Scientist: What surface of the target does this nanobody cover?

Colleague: A patch of strands and neighbouring loops, rich in aromatic side chains, on a DUF2262 domain-containing protein from Gimesia.

Scientist: The target sequence is MTRNNITSNLCGELKWYSDHECWGGFVSINQSDIPITVIPEEGDDSVAQDYVDKLLEDLLEYEYSFREYITKSLLPIYNDEWHHMVDDGPELSDSEFMSRLSLTMIQIVFGNLNSPDQKEWYGEFIYNPDDMFTEHHVSLFC

The starting nanobody, numbered sequentially along its chain, is EVQLVESGGGLVQAGGSLRLSCVASGINSSLIYMAWYRQPPGNERDWVATIYLEVTNYADSVKGRFTVSRDNAKNTLYLQMNSLEPEDTATYYCWDGLGFIWGQGTLVTVSS

Backbone model:
Amino acid sequence: MTRNNITSNLCGELKWYSDHECWGGFVSINQSDIPITVIPEEGDDSVAQDYVDKLLEDLLEYEYSFREYITKSLLPIYNDEWHHMVDDGPELSDSEFMSRLSLTMIQIVFGNLNSPDQKEWYGEFIYNPDDMFTEHHVSLFC
Amino acid sequence: EVQLVESGGGLVQAGGSLRLSCVASGINSSLIYMAWYRQPPGNERDWVATIYLEVTNYADSVKGRFTVSRDNAKNTLYLQMNSLEPEDTATYYCWDGLGFIWGQGTLVTVSS
């Protein structure tokens, strides 16, 4: 399926890649270029464009809060269980754990997140937790 | 479920070439965001190369010698390795960045 490129105020042009059926591009966060992929399925192009801008505004303003939320949710689990499995390393403080989280990719999807019967636009923020959970990643959904 | 199977590893003399393949299978395999990593004996796993859509990036140690590419029709990721050095000896892993799926690895040994 062919679609026009869309434009984001915050990350510029997102190109349509017909072979992958997605728009793709980059957004600059903390001096790193983060891949962003938008998978519309049967979703509307103009709604996708608006959602990308709204999601990225939230990200640029609240990214620290996202990592803080992840830390509060997962640090106790790491300190109770996982640090033994990763070189038997020491327990971590909030700041040590949080500093080892890095945002690696943003995926925006028109799909079934909260209901199997209703599609919606949602975002997935994919974090690399260094080696704190062996080779697993951490995702935050919005 | 997505599965990744690497092949093409082996023993090669310094200065030689190898091409690694990573075949992806499964309903949701898309090859949008893929990478090669390697783990030298007794060392940490190191990033080698990434392909995201049409954009490729390489670790400084392999720039100009290694090329990552993709054949979407075959659901296959490639790593062409030229001018191999003994320091390239490692188990090479294919990685899917969307699913966080790793292959089992393929061993490359570069002899001097």

Colleague: All the structures and binding changes here are computed, with nothing measured.

Scientist: Take Tyr52→Met, Leu53→Ile and Glu54→Leu in the binder's CDR2, with Phe100→Ser in CDR3. Stronger or weaker?

Colleague: Much weaker, by prediction. In the parent sequence, Tyr52 hydrogen-bonds to the target's Thr37 and the backbone of Gly25 and Ile36, while resting against Phe26 and Pro35. Binder residues 53 and 54 meet target Tyr17, and Phe100 meets Ile126 and His137. The variant has no reliable pose, so the cause is unclear.

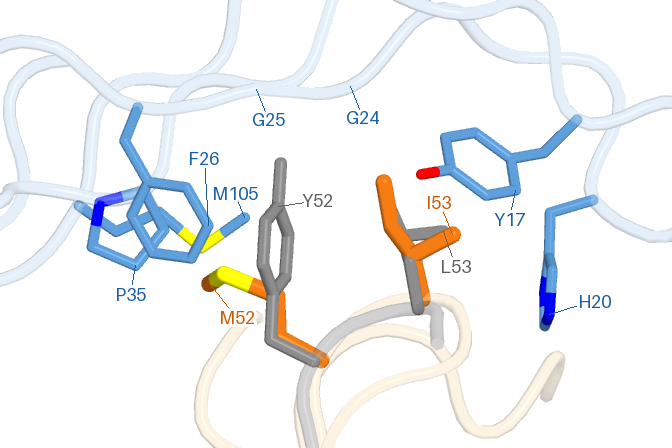
Tyr52→Met and Leu53→Ile overlaid on the parent pose near target Tyr17 and Phe26, with old side chains gray, new ones orange and target residues blue. Here and below, any dashes link polar atoms that lie close in one sampled model; the discussion ignores those that don't recur across predictions.

Scientist: Do Ser30→Ala in CDR1 and Tyr52→Phe do anything?

Colleague: Not really; predicted binding is about equal, so the parent stays. Phe52 gives up the hydrogen bonds but still lies against target Phe26 and Pro35, suggesting the ring matters more than the hydroxyl. Binder residues 30 and 70 also lose hydrogen bonds to target His20.

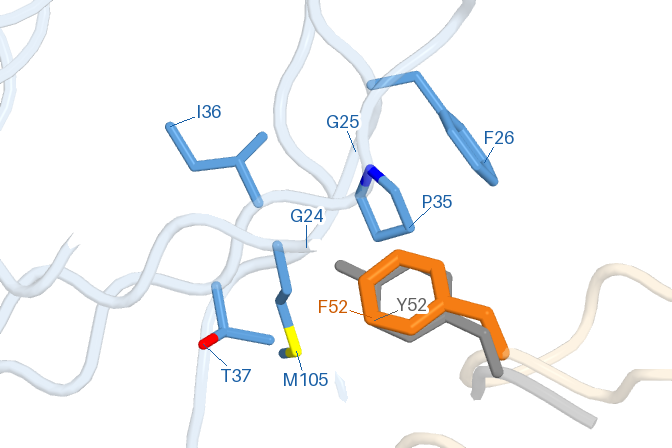
Tyr52→Phe beside target Phe26, Pro35 and Thr37.

Scientist: What is the impact of Leu53→Thr with Gly97→Ile in CDR3?

Colleague: Predicted binding drops sharply. Leu53 nestles against the target's Tyr17, His20 and Gly24, which a shorter, polar threonine may cover poorly. Gly97 has no persistent contact, but without a dependable pose, either mutation could be responsible.

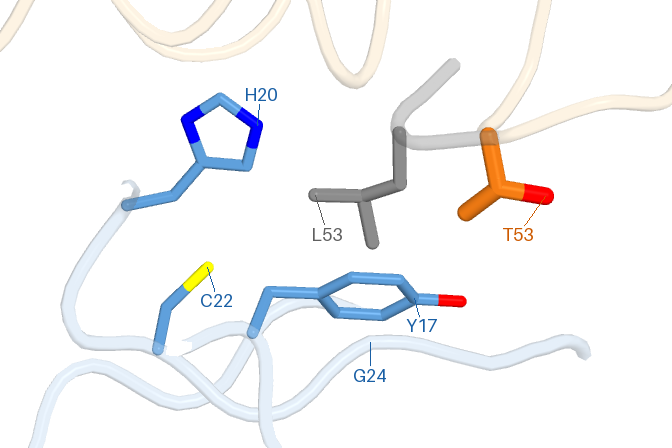
Leu53→Thr beside target Tyr17, His20 and Gly24.

Scientist: How would you characterise Leu53→Trp with Phe100→Arg?

Colleague: Very unfavourable in the model, with no convincing placement. Tryptophan may overfill the space leucine occupies, while arginine brings charge where a ring meets target Ile126.

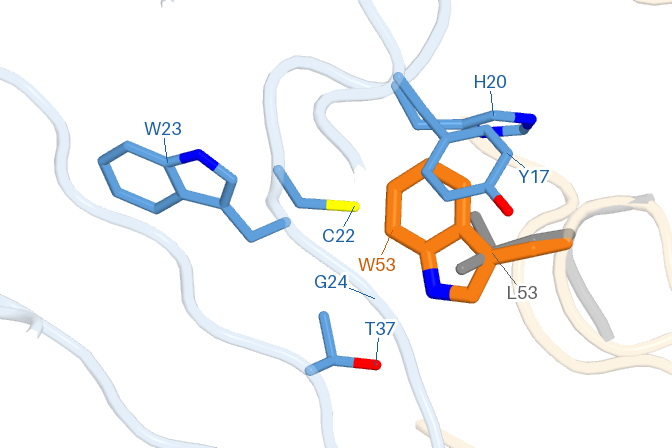
Leu53→Trp overlaid on the parent pose near target Tyr17 and His20.

Scientist: Is Tyr52→Val with Phe100→Ser stronger or weaker?

Colleague: Weaker, as predicted, and the pose is uncertain. Both mutations remove rings, probably leaving target Phe26 and His137 less covered.

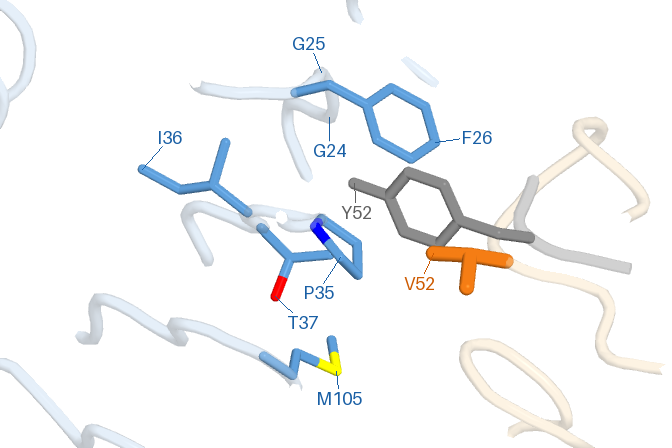
Tyr52→Val beside target Phe26 and Pro35.

Scientist: Do Leu31→Ile in CDR1, Tyr52→His and Val55→Lys in CDR2 change anything?

Colleague: Yes, they greatly weaken predicted binding. Leu31 only grazes target His20, but Tyr52 and Val55 both lean on target Phe26, which more polar replacements may suit poorly. No trustworthy pose emerges to check that.

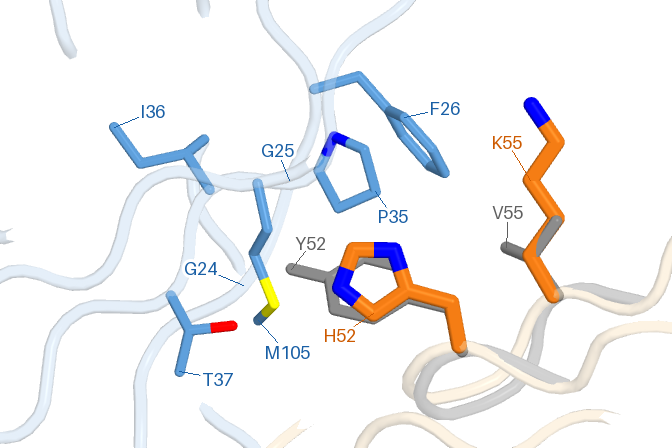
Tyr52→His and Val55→Lys overlaid on the parent pose near target Phe26.

Scientist: What follows from Ile32→Ala in CDR1, Tyr52→Trp, Leu53→Val and Phe100→Thr?

Colleague: A large computed decrease, without a settled pose. Side chains touching target His20 and His137 shrink, while the ring beside target Pro35 grows. Both gaps and crowding are plausible.

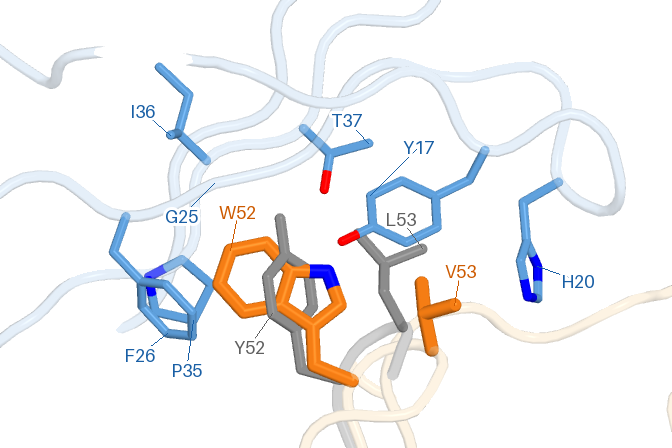
Tyr52→Trp and Leu53→Val overlaid on the parent pose near target His20 and Pro35.

Scientist: How do Tyr52→Phe and Gly97→Asn fare together?

Colleague: Favourably: predicted binding improves, and this becomes the parent sequence. Phe52 sits against target Phe26, Pro35 and Thr37, and Asn97 just brushes Thr104. The binder's framework Trp102 gains a hydrogen bond to target Glu135, while Phe100 leaves target Ile126. Phe52 also appears in the neutral variant, which hints that Asn97 helps, though Ser30→Ala clouds that comparison.

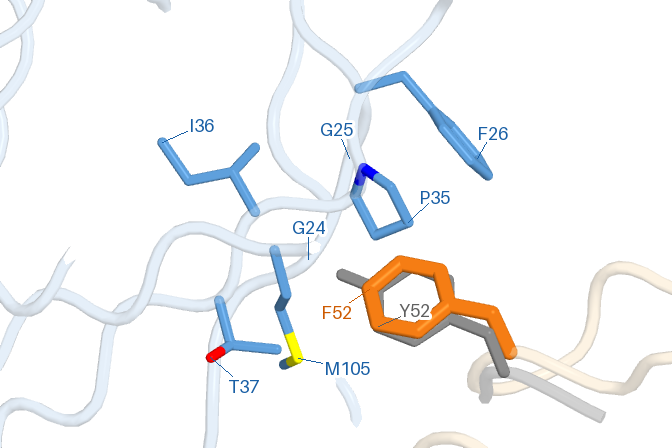
Tyr52→Phe among target Phe26, Pro35 and Thr37.

Scientist: Stronger or weaker with Leu53→Ile, Glu54→Trp, Asn97→His and Leu98→Gln?

Colleague: Far weaker in the prediction, with no credible pose. The mutations reshape the side chains facing target Tyr17 and put polar glutamine where CDR3's Leu98 meets target Met105. Their effects cannot be separated.

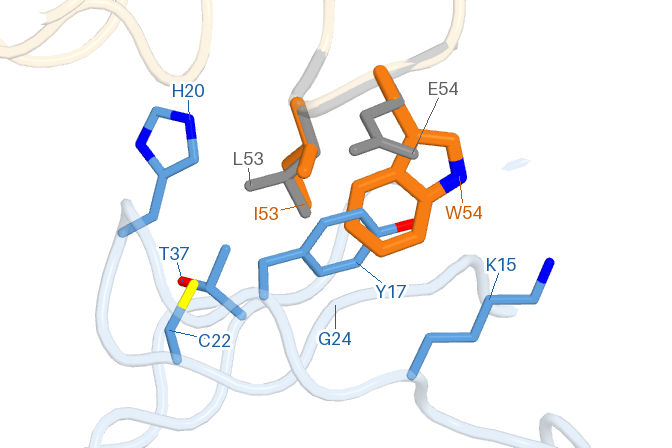
Leu53→Ile and Glu54→Trp overlaid on the parent pose near target Lys15 and Tyr17.

Scientist: Do Ile32→Leu, Leu98→Thr, Gly99→Lys and Phe100→Gly make a difference?

Colleague: Yes, they strengthen predicted binding, and all carry forward. Leu32 keeps target His20 and adds Thr37, while Thr98 retains Met105. Phe100's packing against the target's 135–137 loop gives way to backbone hydrogen bonds: binder residues 97 to 99 bond with His137, and Gly100 with His136. Trp102 loses its hydrogen bond. Flexible glycine may let the backbones approach, but no mutation earns the credit alone.

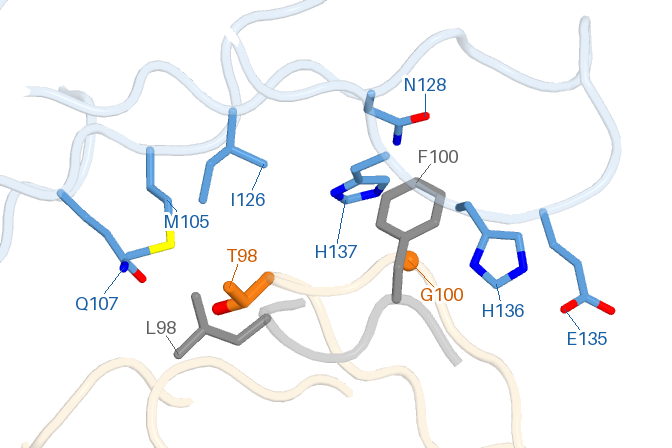
Phe100→Gly and Leu98→Thr beside target Met105, His136 and His137.

Scientist: What is the impact of Glu54→Asp and Val55→Trp?

Colleague: Computed binding increases, giving a new parent. The shorter Asp54 keeps glutamate's salt bridge to target Lys15 and adds a hydrogen bond to Tyr17. Where valine touches only target Phe26, Trp55 also spreads across Tyr17, Gly24 and Gly25. Those glycines lack side chains, probably leaving a flat bed for a broad ring. Either mutation, or both, may contribute.

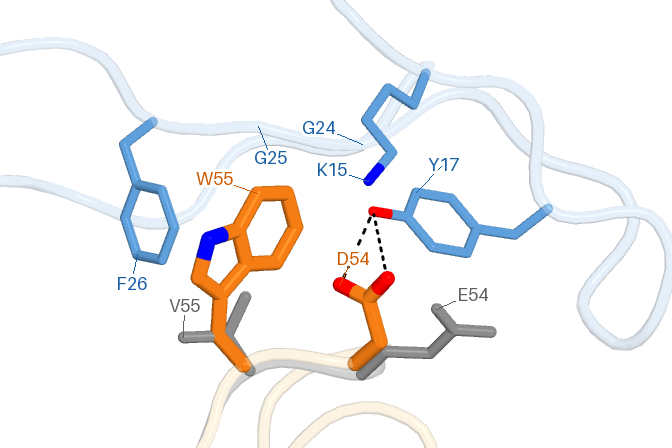
Glu54→Asp and Val55→Trp beside target Lys15, Tyr17 and Phe26.

Scientist: How would you describe Tyr33→Trp in CDR1 with Phe52→Tyr?

Colleague: Strongly unfavourable for modelled binding. Trp33 keeps tyrosine's partners, target Pro35, Thr104 and Met105, and Tyr52 regains its bonds to the target backbone. Binder Leu32 loses target His20, while Asn72 gains a hydrogen bond to Asp19's backbone. These contacts don't explain so large a fall.

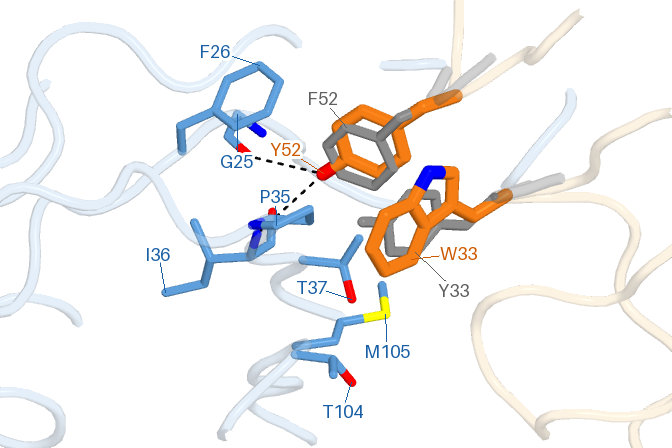
Phe52→Tyr and Tyr33→Trp beside target Phe26, Pro35 and Met105.

Scientist: Is Phe52→Leu with Asp54→Ser and Trp55→Tyr stronger or weaker?

Colleague: It is expected to be much weaker, and its position is unresolved. Serine cannot form the salt bridge to target Lys15, and the smaller side chains at 52 and 55 probably cover less of target Phe26.

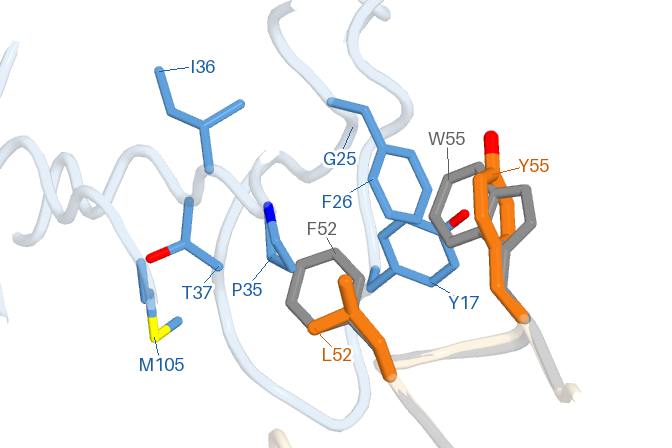
Phe52→Leu and Trp55→Tyr overlaid on the parent pose near target Tyr17 and Phe26.

Scientist: Do Ser29→Ala and Ser30→Asn in CDR1, with Asn57→Glu in CDR2, do anything?

Colleague: Yes, predicted binding strengthens, and this becomes the parent. Ser30 only skims target His20, and none of the new residues holds a lasting contact, so contacts leave the gain unexplained.

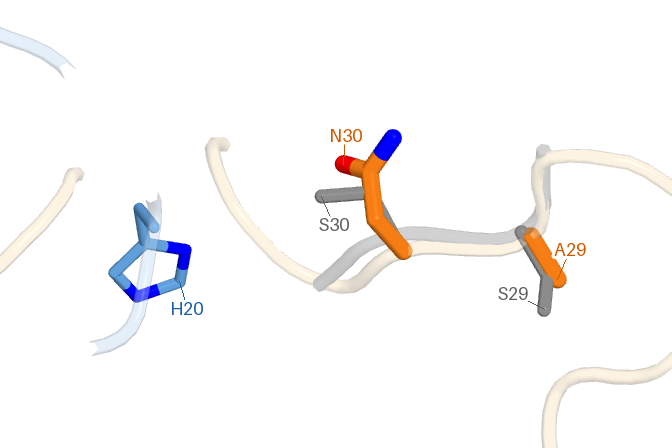
Ser30→Asn and Ser29→Ala, shown with target His20.

Scientist: What is the effect of Phe52→Trp, Asp54→Thr and Asn97→Asp?

Colleague: Predicted binding decreases steeply, with no firm pose. Threonine removes the charge paired with target Lys15, tryptophan may crowd target Pro35, and aspartate adds charge where Asn97 bonds to target His137. Any could matter.

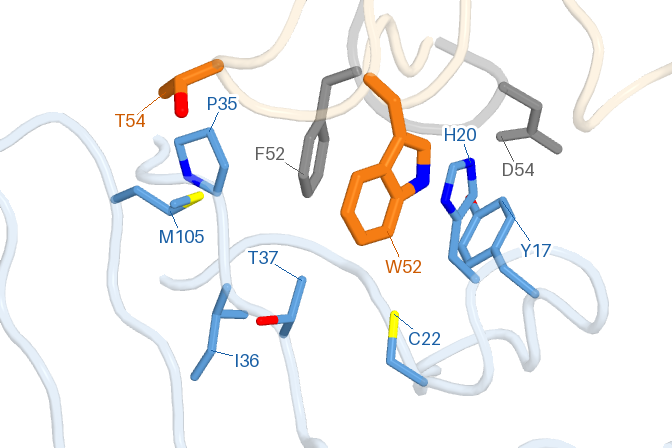
Phe52→Trp and Asp54→Thr beside target Tyr17, Pro35 and Thr37.

Scientist: How would you characterise Phe52→Leu with Lys99→Arg?

Colleague: Highly unfavourable by prediction, and the binder cannot be placed reliably. Lys99 now only grazes target His136 and His137, and arginine keeps its charge. Losing the ring against target Phe26 and Pro35 seems the likelier cause, though it is not isolated.

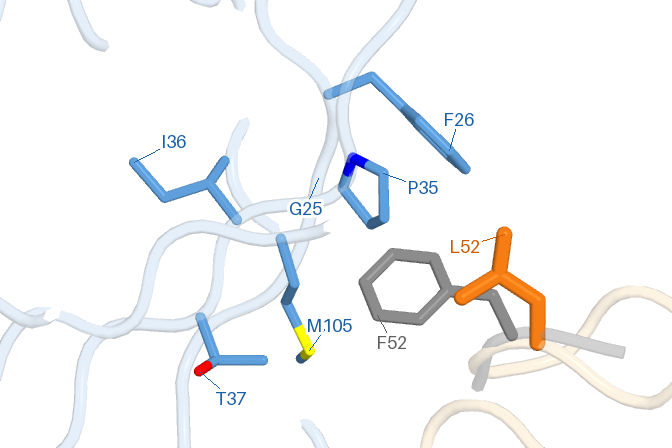
Phe52→Leu beside target Phe26, Pro35 and Thr37.

Scientist: Which design is best overall?

Colleague: The variant that adds Ser29→Ala, Ser30→Asn and Asn57→Glu to the earlier retained mutations. It has a confidently modelled interface and far better predicted binding than the start. Its sequence is EVQLVESGGGLVQAGGSLRLSCVASGINANLLYMAWYRQPPGNERDWVATIFLDWTEYADSVKGRFTVSRDNAKNTLYLQMNSLEPEDTATYYCWDNTKGIWGQGTLVTVSS

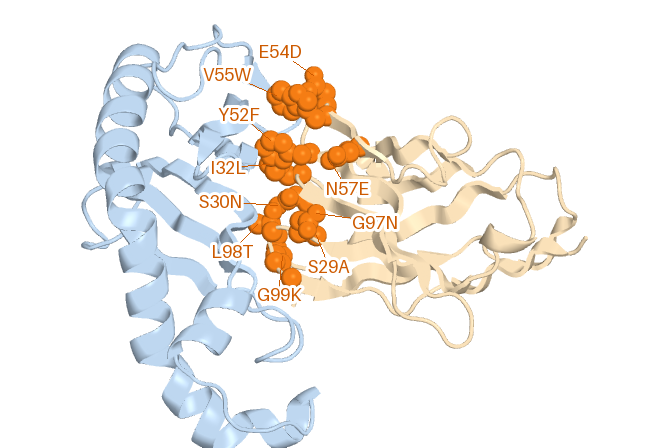
The final complex, with the target pale blue, the binder pale orange and side chains that differ from the start as orange spheres.

Scientist: So what does this target want from a binder?

Colleague: The predictions favour a CDR2 with phenylalanine at 52 against target Phe26 and Pro35, leucine at 53 against Tyr17 and His20, an acid at 54 for Lys15, and tryptophan at 55 over Gly24 and Gly25. Binder Leu32 and framework Arg70 and Asn72 hold target His20, while binder Tyr33 and Thr98 cover Met105. In CDR3, Asn97 and Thr98 make backbone hydrogen bonds with target His137, and position 100 can be glycine, with no ring needed in that setting.

The predictions disfavour variants that put anything but phenylalanine or tyrosine at 52, replace Leu53, remove the acid at 54, or pair Trp33 with Tyr52. Each of those carries several mutations, so the warnings about single positions remain inferences.